# Nanobody substitutions at an interface with ribonuclease P protein component 4

## Sequences and site

Target, ribonuclease P protein component 4 from Methanosarcinales: MRRKNKKEWIREMAHKRIRLLFKLAEESFEKAPRLSNRYVQLAKKISMRHRIRMPRALKRRICKECGTFLVPGSNCRIRIRNDRILTTCLECGMIMRIPF

Starting nanobody: QVQLVESGGGLVQPGGSLRLSCAASGFDFSDAWMNWYRQVPGQGLEWVTSILTVGNTYYADSVKGRFTVSRDNPKSTVSLQMNSLKPEDTGVYYCMALDFTPDDEEHWGQGTQVTVSS

The site spanned a helical stretch of the target (Arg19 to Glu30), a basic segment (Arg56 to Arg61) and a largely nonpolar surface around Pro72 and Ile80. All structures and binding outcomes were computed, not measured. Numbering is sequential along each chain, not an antibody scheme. Each variant was made from, and compared with, the current lead, initially the starting nanobody.

## CDR1, CDR2 and the target helix

W33Y replaced a CDR1 tryptophan that hydrogen-bonded to target Glu26 and packed against Glu26, Arg61 and Phe69. Predicted binding was about the same, and the lead stood. Tyr33 lost Phe69 but kept the other contacts, suggesting that either aromatic hydrogen-bond donor could serve.

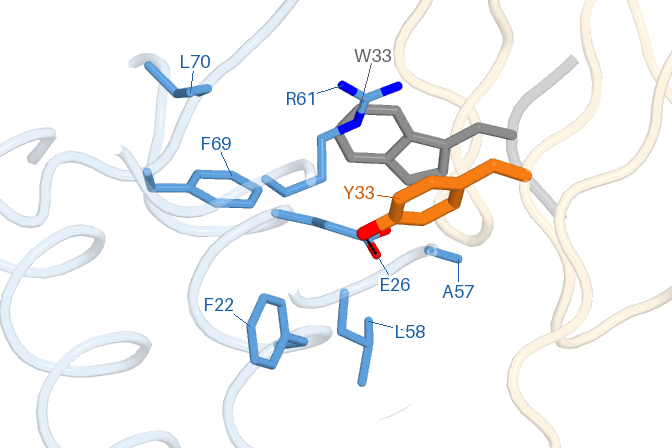
W33Y near target Glu26, Arg61 and Phe69, with the old side chain gray, the new one orange and target residues blue. These views use one predicted model apiece and draw its polar contacts as dashes; some don't hold up in repeat predictions, and the text doesn't count them.

T53I and F100Y altered CDR2 Thr53, hydrogen-bonded to target Glu26, and CDR3 Phe100, which lay against target Arg19, Ala57 and Leu58. The pair left a far weaker predicted binder, with no reliable pose. Isoleucine lacks threonine's hydroxyl, but its effect could not be separated from the tyrosine's.

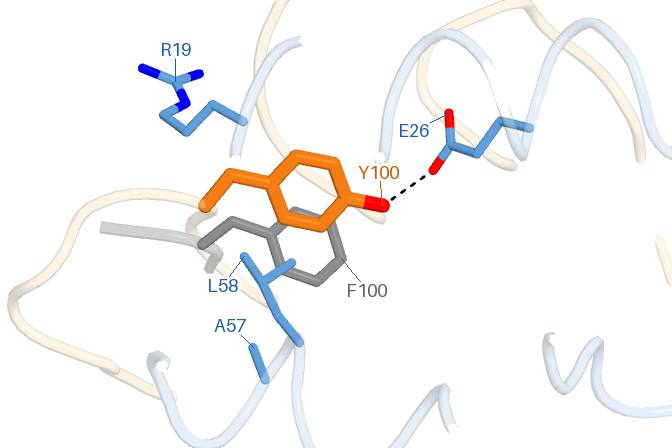
F100Y with target Arg19, Ala57 and Leu58.

D31Y removed salt bridges to target Arg19 and Lys23. Its companion, Y58W, replaced a CDR2 tyrosine that hydrogen-bonded to target Glu30 and packed against Phe29, Glu30, Val71 and Ser74. This variant was expected to bind far less avidly. No dependable pose emerged to show which substitution was responsible.

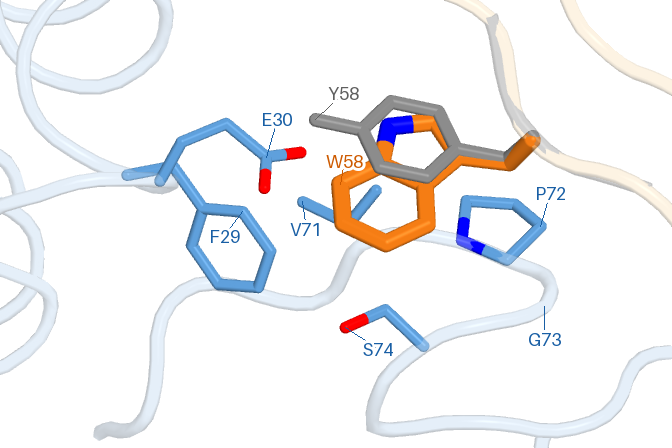
Y58W laid onto the earlier design's pose, beside target Phe29, Glu30, Val71 and Ser74.

W33Y was next paired with L52M, both at binder residues resting against target Glu26. The mutant was predicted to bind much as the lead did and was not retained. Met52 also reached target Val71, but binder Tyr58 lost packing on Glu30 and Ser74, perhaps offsetting the gain.

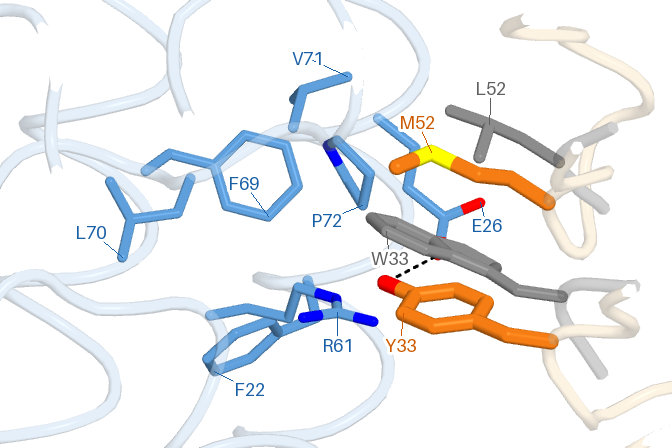
W33Y and L52M with target Glu26, Arg61 and Val71.

S50D changed a serine that grazed target Pro72, while Y58N removed the ring beside target Glu30 and Val71. Modelled binding was far worse, and the complex could not be placed with confidence. A charge beside proline, the missing ring, or both may have contributed.

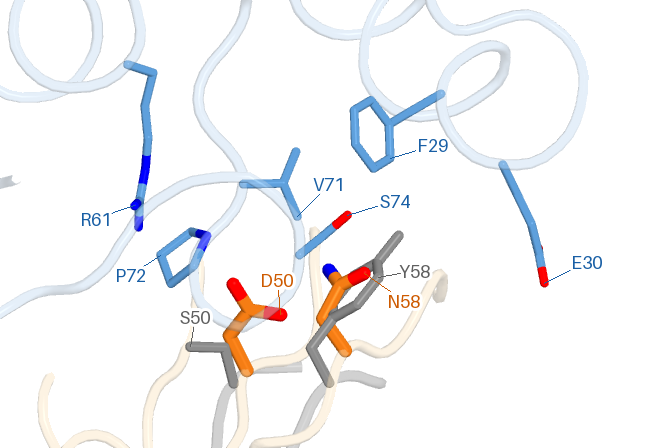
Y58N and S50D with target Glu30, Val71 and Pro72.

Y58M changed the same tyrosine alone. It left a far weaker predicted binder, again without a settled pose. Flexible methionine offers neither a flat ring nor a hydroxyl for target Glu30, so nonpolar bulk was apparently insufficient.

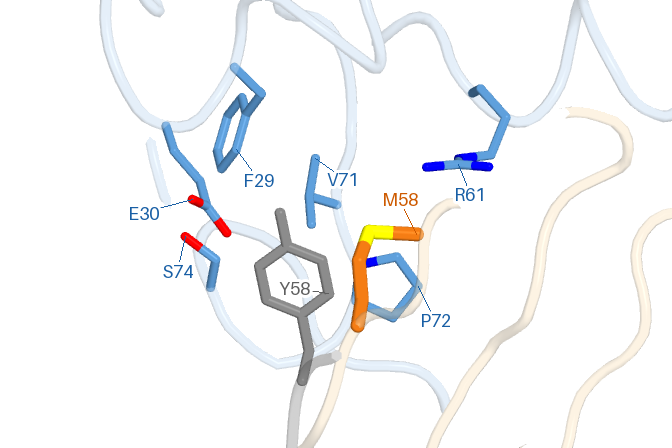
Y58M with target Phe29, Glu30 and Val71.

D31S replaced the aspartate paired with target Arg19 and Lys23. The variant was expected to bind less avidly. Ser31 made no steady contact, and binder Tyr58 lost its packing on target Glu30. Serine may have been too small to offer anything in place of the salt bridges.

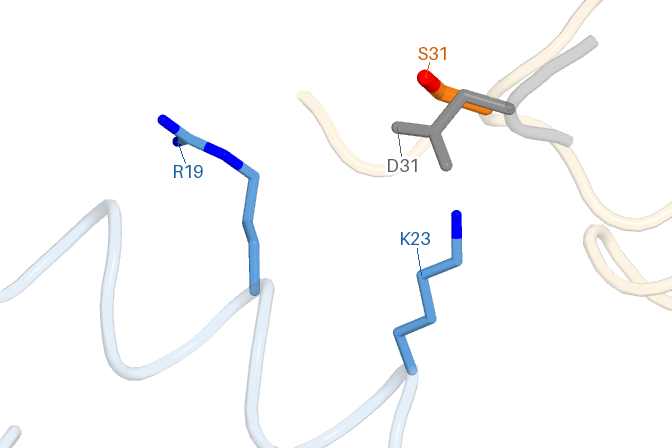
D31S with target Arg19 and Lys23.

## CDR3 and the Tyr58 contact

L98D and T101S changed CDR3 residues that only brushed target Arg61 and Pro55, respectively. The mutant was predicted to bind more avidly and became the current lead. Asp98 formed salt bridges with target Arg60 and Arg61, whereas Ser101 made no steady contact. Charge complementarity was a plausible cause, although neither substitution was tested alone.

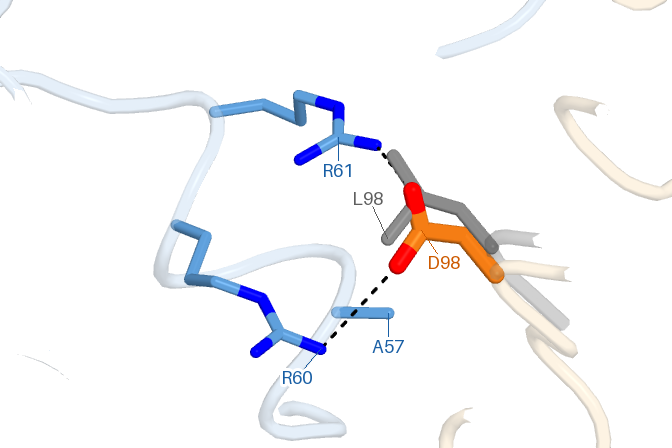
L98D with target Ala57, Arg60 and Arg61.

Y58A and F100Q removed the binder rings resting on target Val71 and Ser74 and on Arg19, Ala57 and Leu58, respectively. Predicted binding was worse. Ala58 touched only Pro72, with no hydrogen bond to Glu30, and Gln100 retained only Leu58. Either loss could have been responsible.

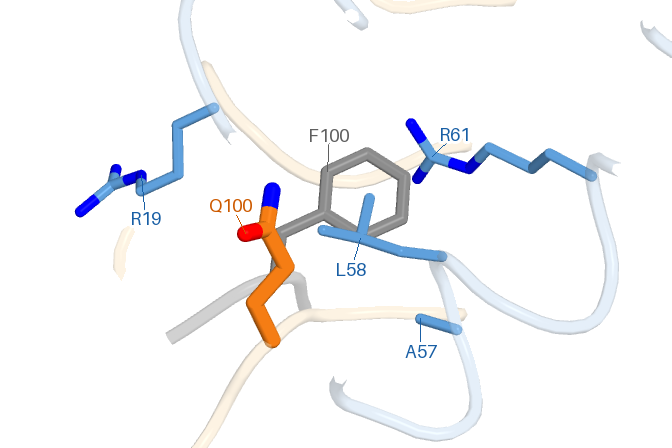
F100Q with target Arg19, Ala57 and Leu58.

Y58R again replaced the tyrosine bonded to target Glu30. It came with D104N, at an aspartate that paired with target Arg53, touched Pro55 and hydrogen-bonded to the Arg56 backbone. Together they left a weaker predicted binder. Arg58 formed a salt bridge with Glu30 and a hydrogen bond to Ser74, but neutral Asn104 lost steady contact. The new bonds apparently did not compensate for the missing ring or charge.

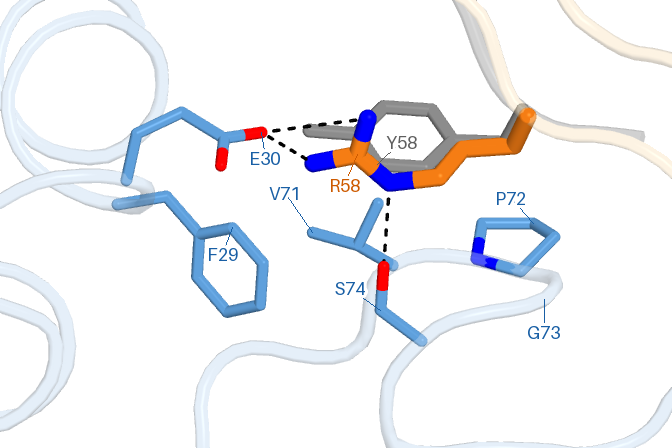
Y58R with target Glu30, Val71, Pro72 and Ser74.

Y58I and E106G removed the binder's hydrogen bond to target Glu30 and a salt bridge to target Arg60. The variant was expected to bind far less avidly and gave no reliable pose. This was consistent with Y58M, although glycine might also have loosened CDR3.

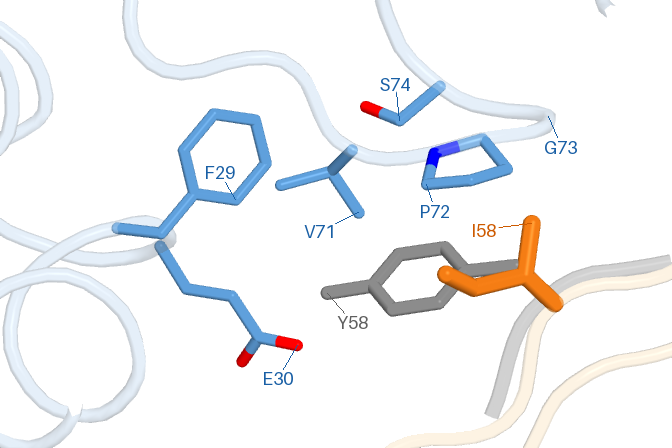
Y58I with target Glu30, Val71 and Ser74.

## Around target Glu26, Arg19 and Arg60

T53M and V54K altered CDR2 residues that both hydrogen-bonded to target Glu26, with Val54 also touching Glu27. The mutant was predicted to bind far less avidly. Backbone hydrogen bonds persisted and Lys54 gained a salt bridge to Glu27, but the Thr53 side-chain bond vanished, as did binder Trp33's packing on Glu26. The fit around Glu26 may have mattered more than an added ion pair.

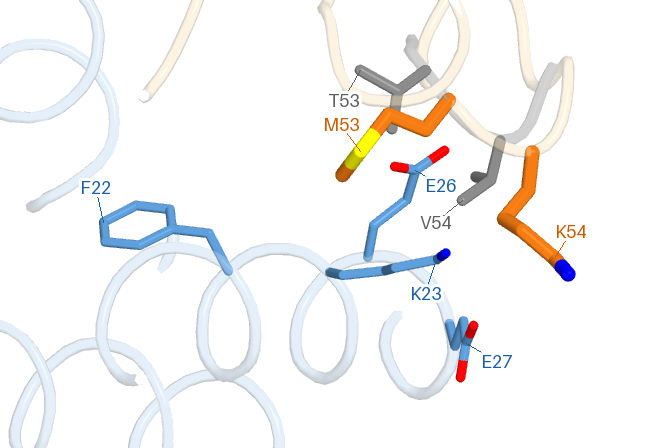
V54K and T53M with target Lys23, Glu26 and Glu27.

D31L replaced an aspartate whose salt bridge in the current lead was to target Arg19. Predicted binding was better, and the substitution was carried forward. Leu31 only skimmed target Arg19 and Arg61. Elsewhere, binder Ser50 packed against Pro72, and Asp98 gained Ala57 but lost its Arg61 bridge. These contacts did not clearly explain the gain, but the Arg19 bridge was evidently dispensable.

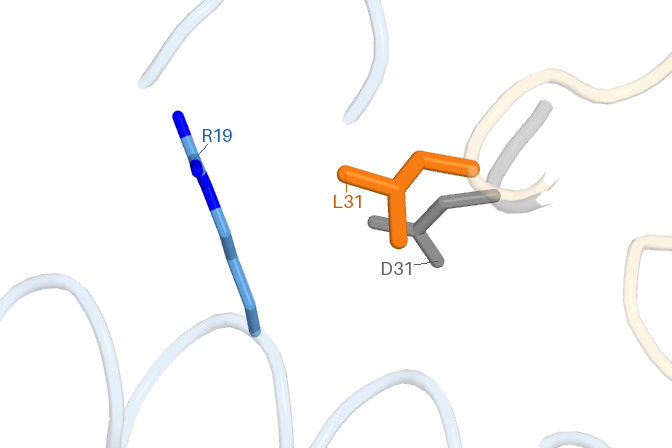
D31L with target Arg19.

S30D changed a CDR1 serine without steady target contact, and E106R reversed the charge of a glutamate paired with target Arg60. The pair left a stronger predicted binder, which became the current lead. Asp30 also lacked steady contact. Arg106 packed against target Arg60 and Ile98 despite the nearby like charge, while binder Asp104 gained a salt bridge to Arg56 and Asn56 a hydrogen bond to the Glu26 backbone. These gains may have outweighed repulsion, but neither substitution was isolated.

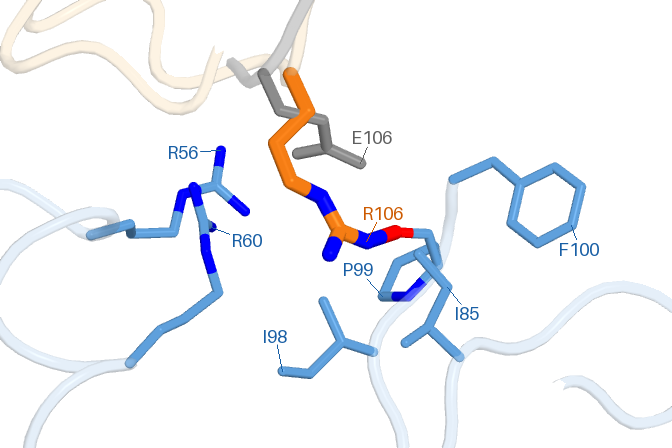
E106R with target Arg56, Arg60 and Ile98.

## The surface around target Pro72

S50Y enlarged a CDR2 serine that rested on target Pro72. The variant was expected to bind less avidly. Tyr50 also reached target Ile78, but binder Asn56 lost its bond to the Glu26 backbone, suggesting that the bulkier side chain shifted CDR2.

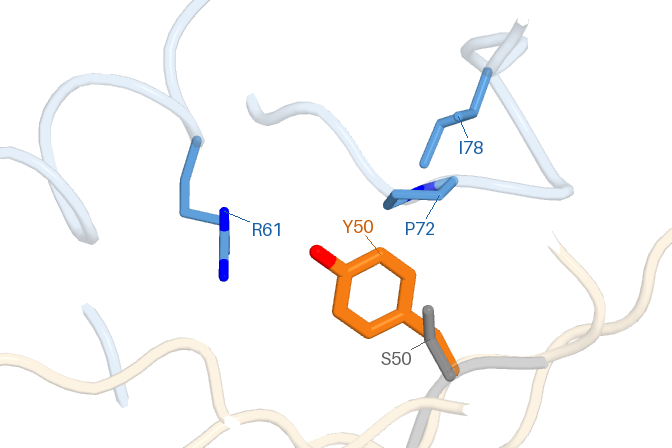
S50Y with target Pro72 and Ile78.

Y58W, at the tyrosine bonded to target Glu30, was combined with D104Q, at an aspartate now bridging target Arg56 and Arg60. The mutant was predicted to bind far less avidly. Trp58 added packing on target Phe29 but lost the Glu30 hydrogen bond. Gln104 made no steady contact, and binder Phe100, Arg106 and Trp108 each lost packing, as though CDR3 had loosened.

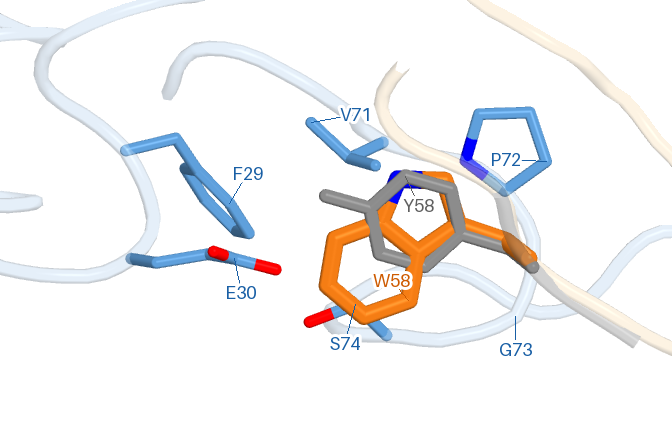
Y58W with target Phe29, Glu30, Val71 and Ser74.

Y58W was then made alone, at the same Glu30 contact. Predicted binding was worse than the lead's, though less severely than with D104Q. Trp58 again gained Phe29 without bonding to Glu30, suggesting that extra surface could not replace the hydroxyl. The comparison also indicated that D104Q carried its own cost.

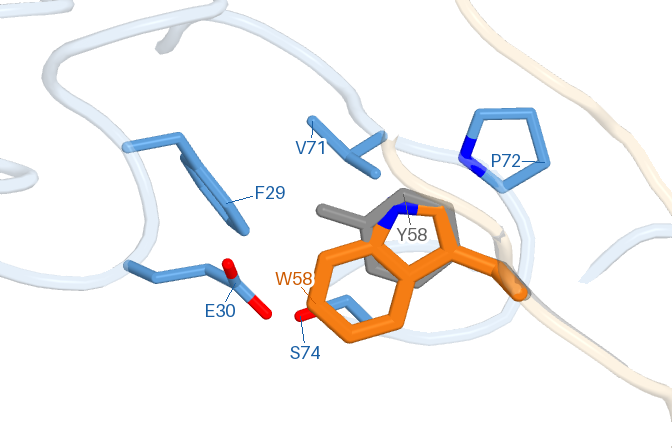
Y58W alone, with target Phe29, Glu30, Val71 and Ser74.

## The whole interface

The best design carried S30D, D31L, L98D, T101S and E106R. It was predicted to bind far better than the starting nanobody, with a confidently modelled interface.

Final nanobody: QVQLVESGGGLVQPGGSLRLSCAASGFDFDLAWMNWYRQVPGQGLEWVTSILTVGNTYYADSVKGRFTVSRDNPKSTVSLQMNSLKPEDTGVYYCMADDFSPDDERHWGQGTQVTVSS

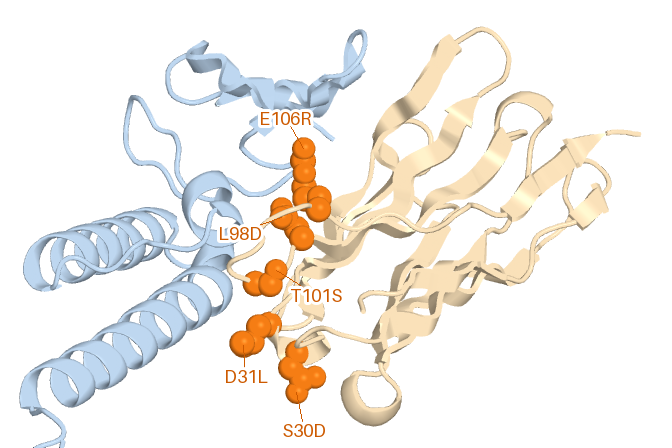
The final complex, with the target pale blue, the binder pale orange and side chains differing from the start as orange spheres.

The predictions favored hydrogen-bond donors facing the target's acidic helix: an aromatic donor at binder position 33 and threonine at 53 for Glu26, and tyrosine at 58 for Glu30. Every variant replacing Tyr58 or Thr53 fared worse, although Thr53 was never changed alone.

Against the target's basic segment, the favored design placed aspartates at binder positions 98 and 104, with Phe100 on target Arg19 and Leu58. Binder framework residues Tyr37, Leu45, Trp47 and Trp108, never varied, covered the nonpolar surface around target Pro72, Ile78, Ile80 and Ile85. Charge matching was not a universal guide, since the favored design had leucine at 31 and arginine at 106, both near target arginines.

The predictions argued against serine at binder position 31, a bulky ring at 50, neutralizing Asp104, and trading the side-chain hydrogen bonds to target Glu26 and Glu30 for additional packing.